Designing a nanobody against a bacterial four-helix bundle protein

The target, a bacterial four-helix bundle protein: MEFVLDLYDITKTFPAEEKFVLIPQMRRSVISIPSNIAEGAGRKTKKEFANFLHVAQGSLSELDTQLQIALQLKYVDTDLCNKLNTTMERIDKILTGLIRNQRKDEQ

The starting nanobody, numbered sequentially like the target: DVQLQESGGGLVQAGGSLRLSCAASGSLLDYLATGWWRQAPGKEREFVARIDILYGTKLADSVKGRFTISIDSAENTLALQMNRLKPEDTAVYYCFAEGLVKYWGQGTQVTVSS

This is the structural model for those sequences.
Amino acid sequence: MEFVLDLYDITKTFPAEEKFVLIPQMRRSVISIPSNIAEGAGRKTKKEFANFLHVAQGSLSELDTQLQIALQLKYVDTDLCNKLNTTMERIDKILTGLIRNQRKDEQ
Amino acid sequence: DVQLQESGGGLVQAGGSLRLSCAASGSLLDYLATGWWRQAPGKEREFVARIDILYGTKLADSVKGRFTISIDSAENTLALQMNRLKPEDTAVYYCFAEGLVKYWGQGTQVTVSS
């Protein structure tokens, strides 16, 4: 909730020329993260859940690239980018750890 | 696999307060969510509160304004502060951590007398 809402609020400040390019791409990526976590949680097996977590991790990586583009274009400042990166790194660590634990449990 | 151990339960009069704690063998910050469920005698488990990495804090409607959930990262404990307790809050309280599966504690009894 907090992270997704923050991303939406930030993209509201982007220039109008991004209304159909960067803004919707970033919003799609950020929504895909909780959507895939929720979809995976509804599956019957740990393996299926981990597969959806891997997809969520891919969306997080895509968003990271889009955020770096926004920073280079000066749409976000360094302080805001660092705050978002800290949150994104924490989410990525959790997803990575859960995916790795599934592989260990299957052995 | 994380081991969870609840503490802080007990007998309290209506209107009183209790603080439950849940100690974890691993970092609570490494999970998608942590929180509390409860089960009254003869009833199914009922959601109480959770902290979710993406969605933040959620509380059941029946406890909003009375209960507060938090993580003490220094102590690696999940806490549930329960104020203005009612007899209807009488239940065994279970903490949980959600990874690929849910891990549960053994539960702690909370009894609220009139």

All structures and binding effects described here come from computer predictions of the complex, not from measurements.

1. What does Y31M/L100G do to the starting design? The binder's Y31, in CDR1, only grazes target I94, while its L100, in CDR3, rests against target K46, F49, A50, L98 and Q102. The pair is expected to reduce affinity, and the variant has no reliable pose from which to read new contacts. Glycine removes a nonpolar side chain and makes the loop more flexible, which could be costly, but the methionine may contribute too. The starting sequence remains the working design.

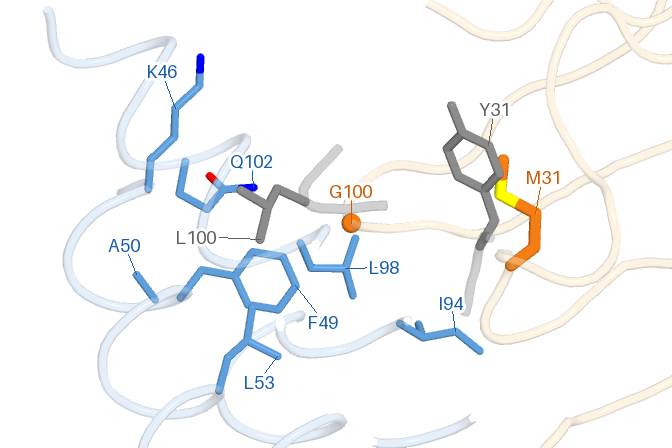
Y31M/L100G near target F49, I94, L98 and Q102, with old side chains in gray, new ones in orange and target residues in blue. These views use one predicted model apiece and draw its polar contacts as dashes; the text counts only contacts that most of the models share.

2. How does D30Y/V101E fare? D30 in CDR1 lightly touches target K93 and I94, and V101 in CDR3 lies against target K46. The variant comes out behind in the prediction, with no dependable placement on the target. Tyrosine gives up a negative charge near K93, and glutamate puts one where a nonpolar side chain sat. Either could be the trouble, and both are dropped.

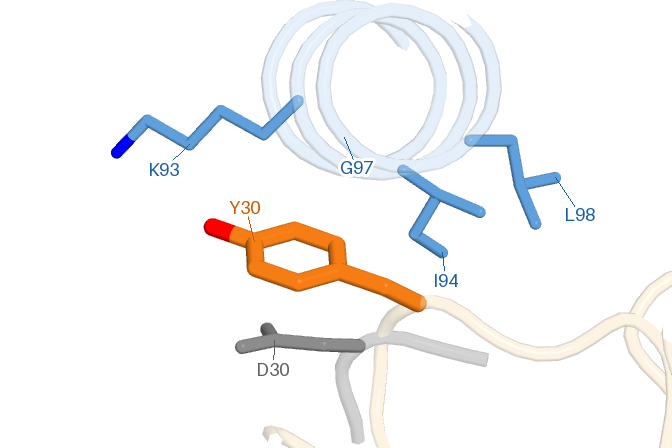
D30Y with target K93, I94, G97 and L98.

3. What happens with L29Y/L100V? The binder's L29, in CDR1, brushes target R90 and I94, and its L100 covers the patch around target F49 and L98. This version is expected to be a weaker binder, and its position on the target is uncertain. A bulky ring may fit poorly at 29, or the shorter, branched valine may suit CDR3 less well. The round cannot separate the two, and neither is kept.

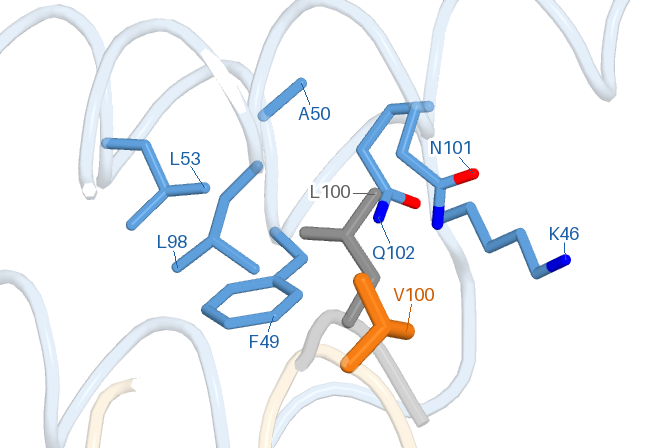
L100V with target K46, F49, A50, L98 and Q102.

4. What if CDR1 takes on negative charge through L29E/L32E? L29 sits at the edge of target R90 and I94, and L32 leans on target L98. These changes are predicted to destabilize the complex, and no trustworthy pose emerges. Glutamate could in principle pair with R90, but the cost of pulling charges out of water and onto a largely nonpolar surface probably outweighs that. Both leucines stay.

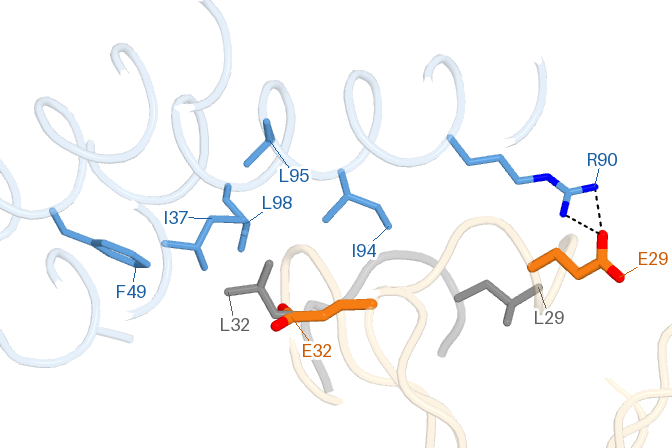
L29E/L32E with target I37, R90, I94, L95 and L98.

5. How does an aromatic ring in CDR2, from L54F, affect the complex? The binder's L54 nestles against target I33, P34 and I91. The change is expected to enhance affinity. F54 keeps those partners and adds target V4 and I37, while its backbone hydrogen-bonds to the backbone of target F3 and V4. Elsewhere, binder G56 forms a backbone hydrogen bond with target M1, binder L29 settles on R90 and binder L32 on I94. Binder I53 loses its packing with I94, and binder L100 with K46. The larger, flat ring probably fills the hydrophobic site more fully and positions CDR2 to pair with the target's N-terminal segment. L54F enters the working design.

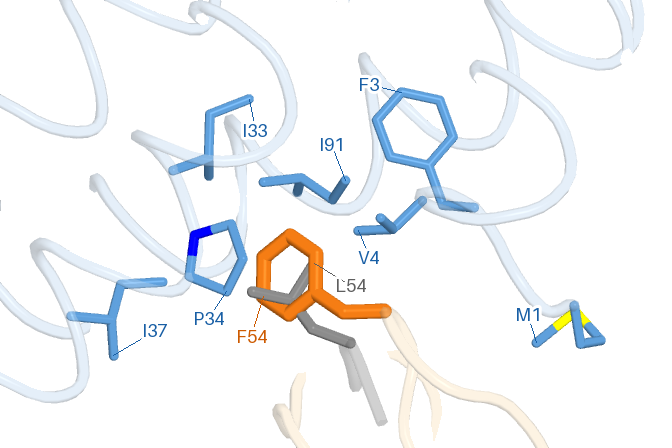
L54F with target F3, V4, I33, P34, I37 and I91.

6. What comes of T34V/G99F? The binder's T34, in CDR1, has no lasting contact with the target, and its G99, in CDR3, just reaches target L98. Predicted affinity stays about the same. V34 also makes no consistent contact, whereas F99 lies against target I94, G97 and L98. Its neighbor L100 lets go of target Q102, so the new packing may be offset by a small rearrangement of the loop. The working design is unchanged.

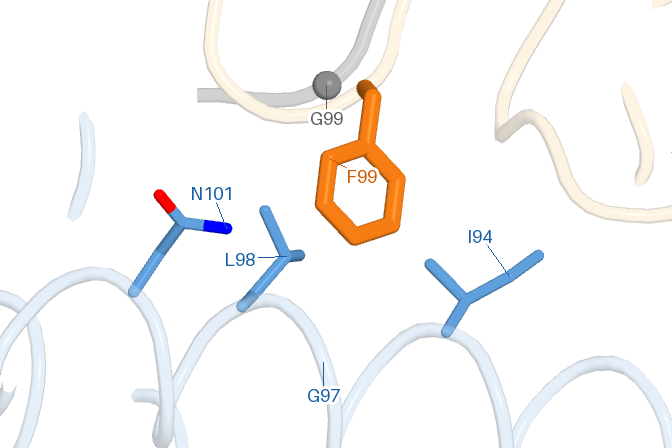
G99F with target I94, G97, L98 and N101.

7. How does CDR2 respond to F54W/Y55T? F54 sits among target V4, I33, P34, I37 and I91 and makes backbone hydrogen bonds to F3 and V4, while binder Y55 rests on target P34. The pair is computed to be strongly unfavorable and leaves no credible pose. Tryptophan may be too large for the site, and threonine cannot cover a proline as an aromatic ring does. Either or both could explain the result, and neither is adopted.

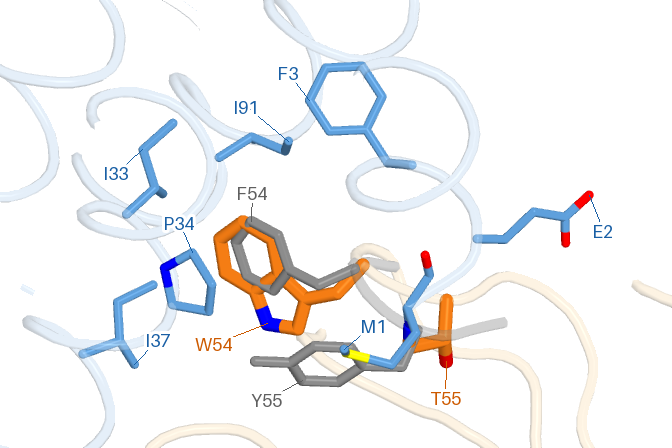
F54W/Y55T with target F3, I33, P34, I37 and I91.

8. What is the effect of L100S alone? In the working design, L100 contacts target F49, L98 and Q102. The prediction puts the variant about level with that design. S100 only skims the same residues, which suggests that the leucine's packing adds little net benefit once F54 is present. It also cautions against blaming position 100 alone for rounds 1 and 3, although those used other side chains and lacked F54. L100 stays for now.

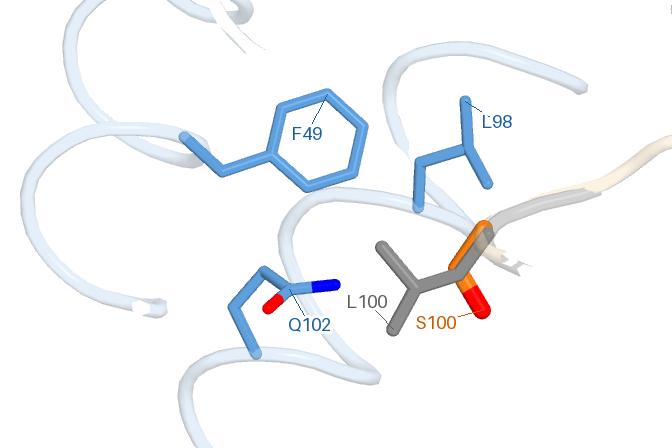
L100S with target F49, L98 and Q102.

9. Where does D52N/F54M lead? D52 in CDR2 makes glancing contact with target M1, and F54 occupies the hydrophobic site around target I33, I37 and I91. The variant is expected to be a much weaker binder and cannot be placed with confidence. Methionine is nonpolar but flexible, and may not hold the loop as a rigid ring does. The loss of the charge at 52 could matter as well. Both changes are discarded.

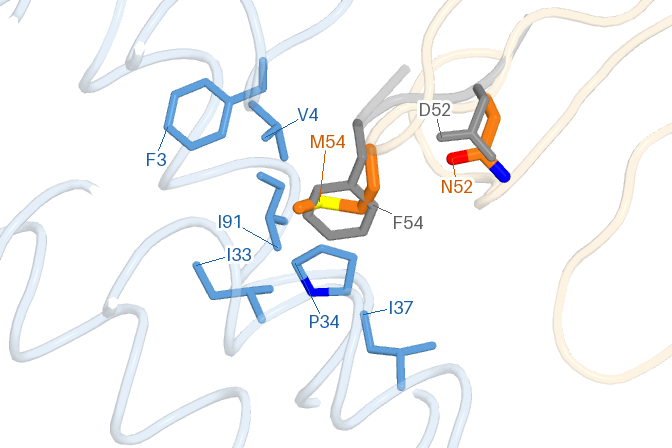
D52N/F54M with target F3, V4, I33, P34, I37 and I91.

10. What does T34V do by itself? The binder's T34 has no regular partner on the target. The change is computed to be roughly neutral. Valine, similar in shape but lacking the hydroxyl, finds no partner either. Binder L100 again loses target Q102, so that shift does not require F99. The result suggests that G99F was also close to neutral in round 6. T34 is retained.

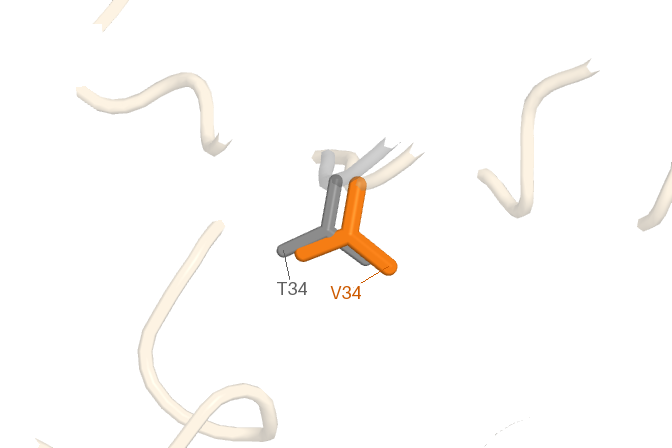
T34V, with no target residue near enough to be drawn.

11. What follows from I53Y? The binder's I53, next to F54 in CDR2, lies against target R90 and I91. The change is predicted to destabilize the complex severely, and no convincing pose remains. A long ring with a polar tip probably does not fit where the compact isoleucine meets the helix, and it may also displace F54. The working design keeps I53.

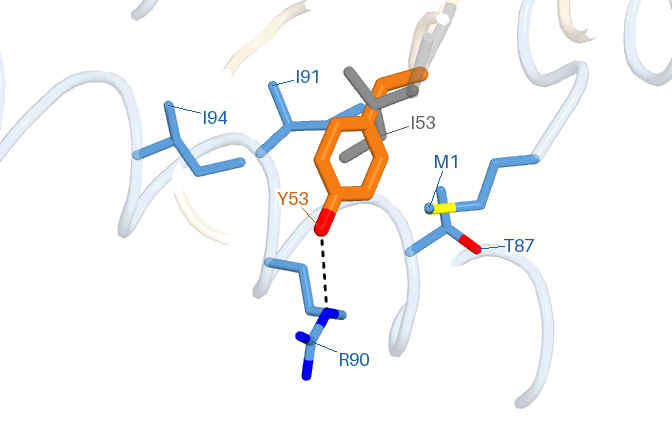
I53Y with target T87, R90, I91 and I94.

12. How does Y31I compare with the working design? The binder's Y31 has only marginal contact with target I94. The variant comes out behind in the prediction. I31 touches I94 just as lightly, so the contacts do not explain the difference. The tyrosine may help shape CDR1, and it stays.

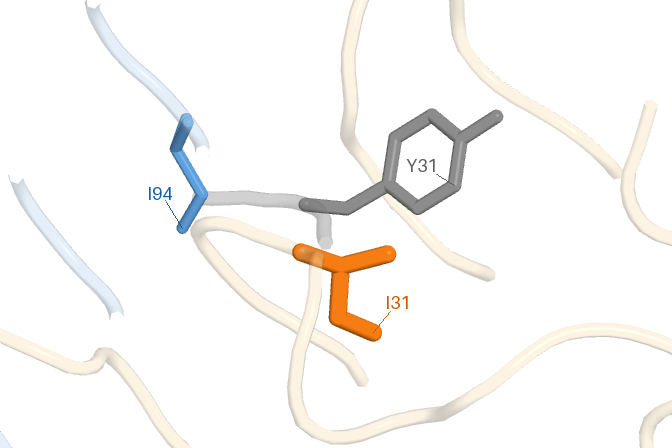
Y31I beside target I94.

13. And what about Y31R at the same position? Here a positive charge replaces the ring that grazes target I94. This is expected to reduce affinity sharply, and the variant has no reliable pose. Isoleucine is also unfavorable and methionine appears in an unfavorable pair, so the common loss may be the ring's support of the loop. Arginine could add repulsion from the nearby target R90 and K93. Y31 is kept again.

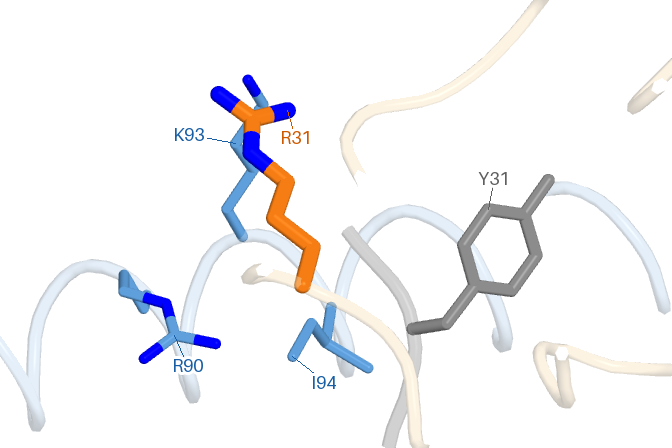
Y31R laid onto the pose of the working design, with target R90, K93 and I94.

14. What happens when G99F/L100S are made together? In CDR3, G99 scarcely reaches target L98, and L100 rests on target F49, L98 and Q102. The combination is computed to be strongly favorable. F99 lies across target G97, L98 and N101, and S100 hydrogen-bonds to N101, although binder G56 loses its backbone bond to target M1. Neither change helps in rounds 6 and 8, so the predicted gain appears to need both. Having no side chain, G97 leaves a flat spot on the helix that suits a ring. Shrinking residue 100 may let the ring settle there while bringing a hydroxyl within reach of N101. Both changes join L54F in the working design.

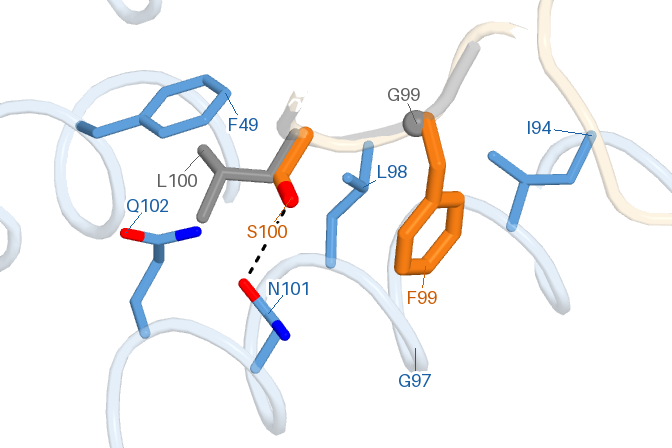
G99F/L100S with target F49, I94, G97, L98, N101 and Q102.

15. What is the result of F54Y/F99L? The binder's F54 fills the site lined by target V4, I33, P34, I37 and I91, and its F99 covers target G97, L98 and N101. The variant falls far behind in the prediction. Y54 keeps the backbone hydrogen bonds to target F3 and V4 but no longer packs against V4 or I37, and L99 merely brushes target I94 and L98. Binder S100 trades its hydrogen bond to N101 for contact with F49, and binder L32 loses target I37. A hydroxyl may be unwelcome in the nonpolar site, and leucine may be a poor match for the flat spot. The share of each is unknown, and both phenylalanines stay.

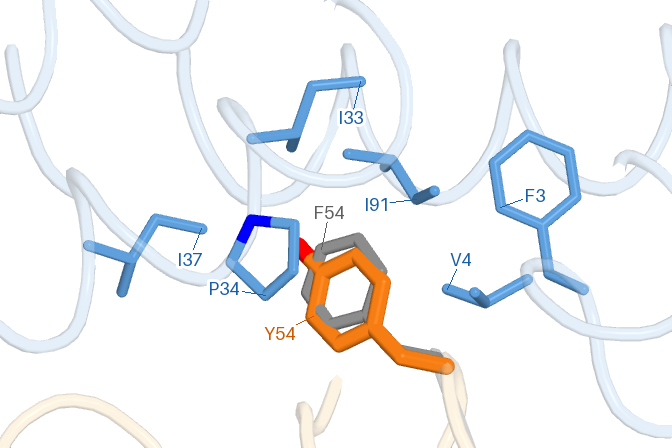
F54Y with target F3, V4, I33, P34, I37 and I91.

16. How do the conservative changes D30E/I53V fare? The binder's D30 now lies against target K93 and forms a salt bridge with it, while its I53 contacts target R90 and I91. Affinity is expected to remain about the same. E30 loses the salt bridge and only grazes K93 and I94, while V53 keeps R90 and I91 and adds I94. A small loss and a small gain may cancel, or neither may matter much. The working design stands.

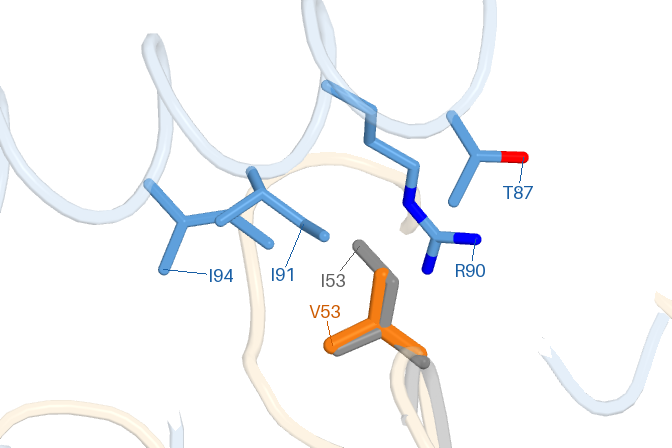
I53V with target T87, R90, I91 and I94.

The best design overall carries L54F/G99F/L100S: DVQLQESGGGLVQAGGSLRLSCAASGSLLDYLATGWWRQAPGKEREFVARIDIFYGTKLADSVKGRFTISIDSAENTLALQMNRLKPEDTAVYYCFAEFSVKYWGQGTQVTVSS

It comes out far ahead of the starting nanobody in the prediction, though its modelled interface is only moderately confident.

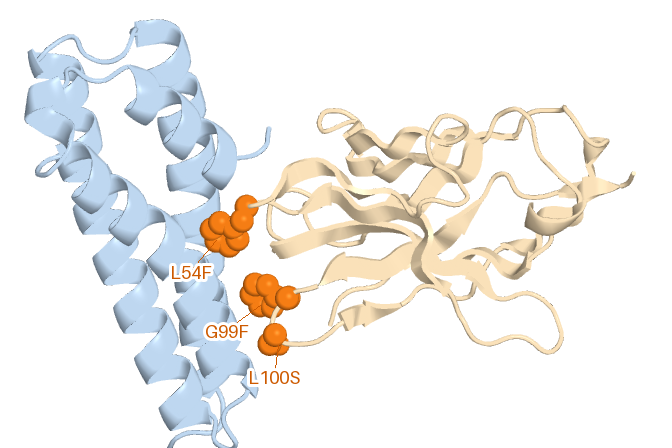
The whole final complex, with the target in pale blue, the binder in pale orange and the side chains that differ from the start as orange spheres.

For this target, the predictions favor phenylalanine at two places on the binder. At position 54 it fills the hydrophobic site formed by target V4, I33, P34, I37 and I91, with its backbone bonded to F3 and V4. At position 99 it lies over target G97 and L98, and it pays off when paired with a small, polar serine at 100 that hydrogen-bonds to target N101.

Around these, the predictions favor a compact, branched nonpolar side chain at binder position 53 against target R90 and I91, and keeping tyrosine at 31 despite its slight contact. The best design also has Y55 on target V4 and P34, L32 on I37 and I94, and L29 on R90, with a hydrogen bond from the L29 backbone. Its D30 pairs with target K93, though that salt bridge appears dispensable when I53V accompanies its loss.

The clearest things to avoid are tyrosine at binder position 53 and arginine or isoleucine at 31. Glutamates at 29 and 32, leucine at 99, and tryptophan, methionine or tyrosine at 54 are also predicted to be poor choices, with the caution that each is tested only alongside another change.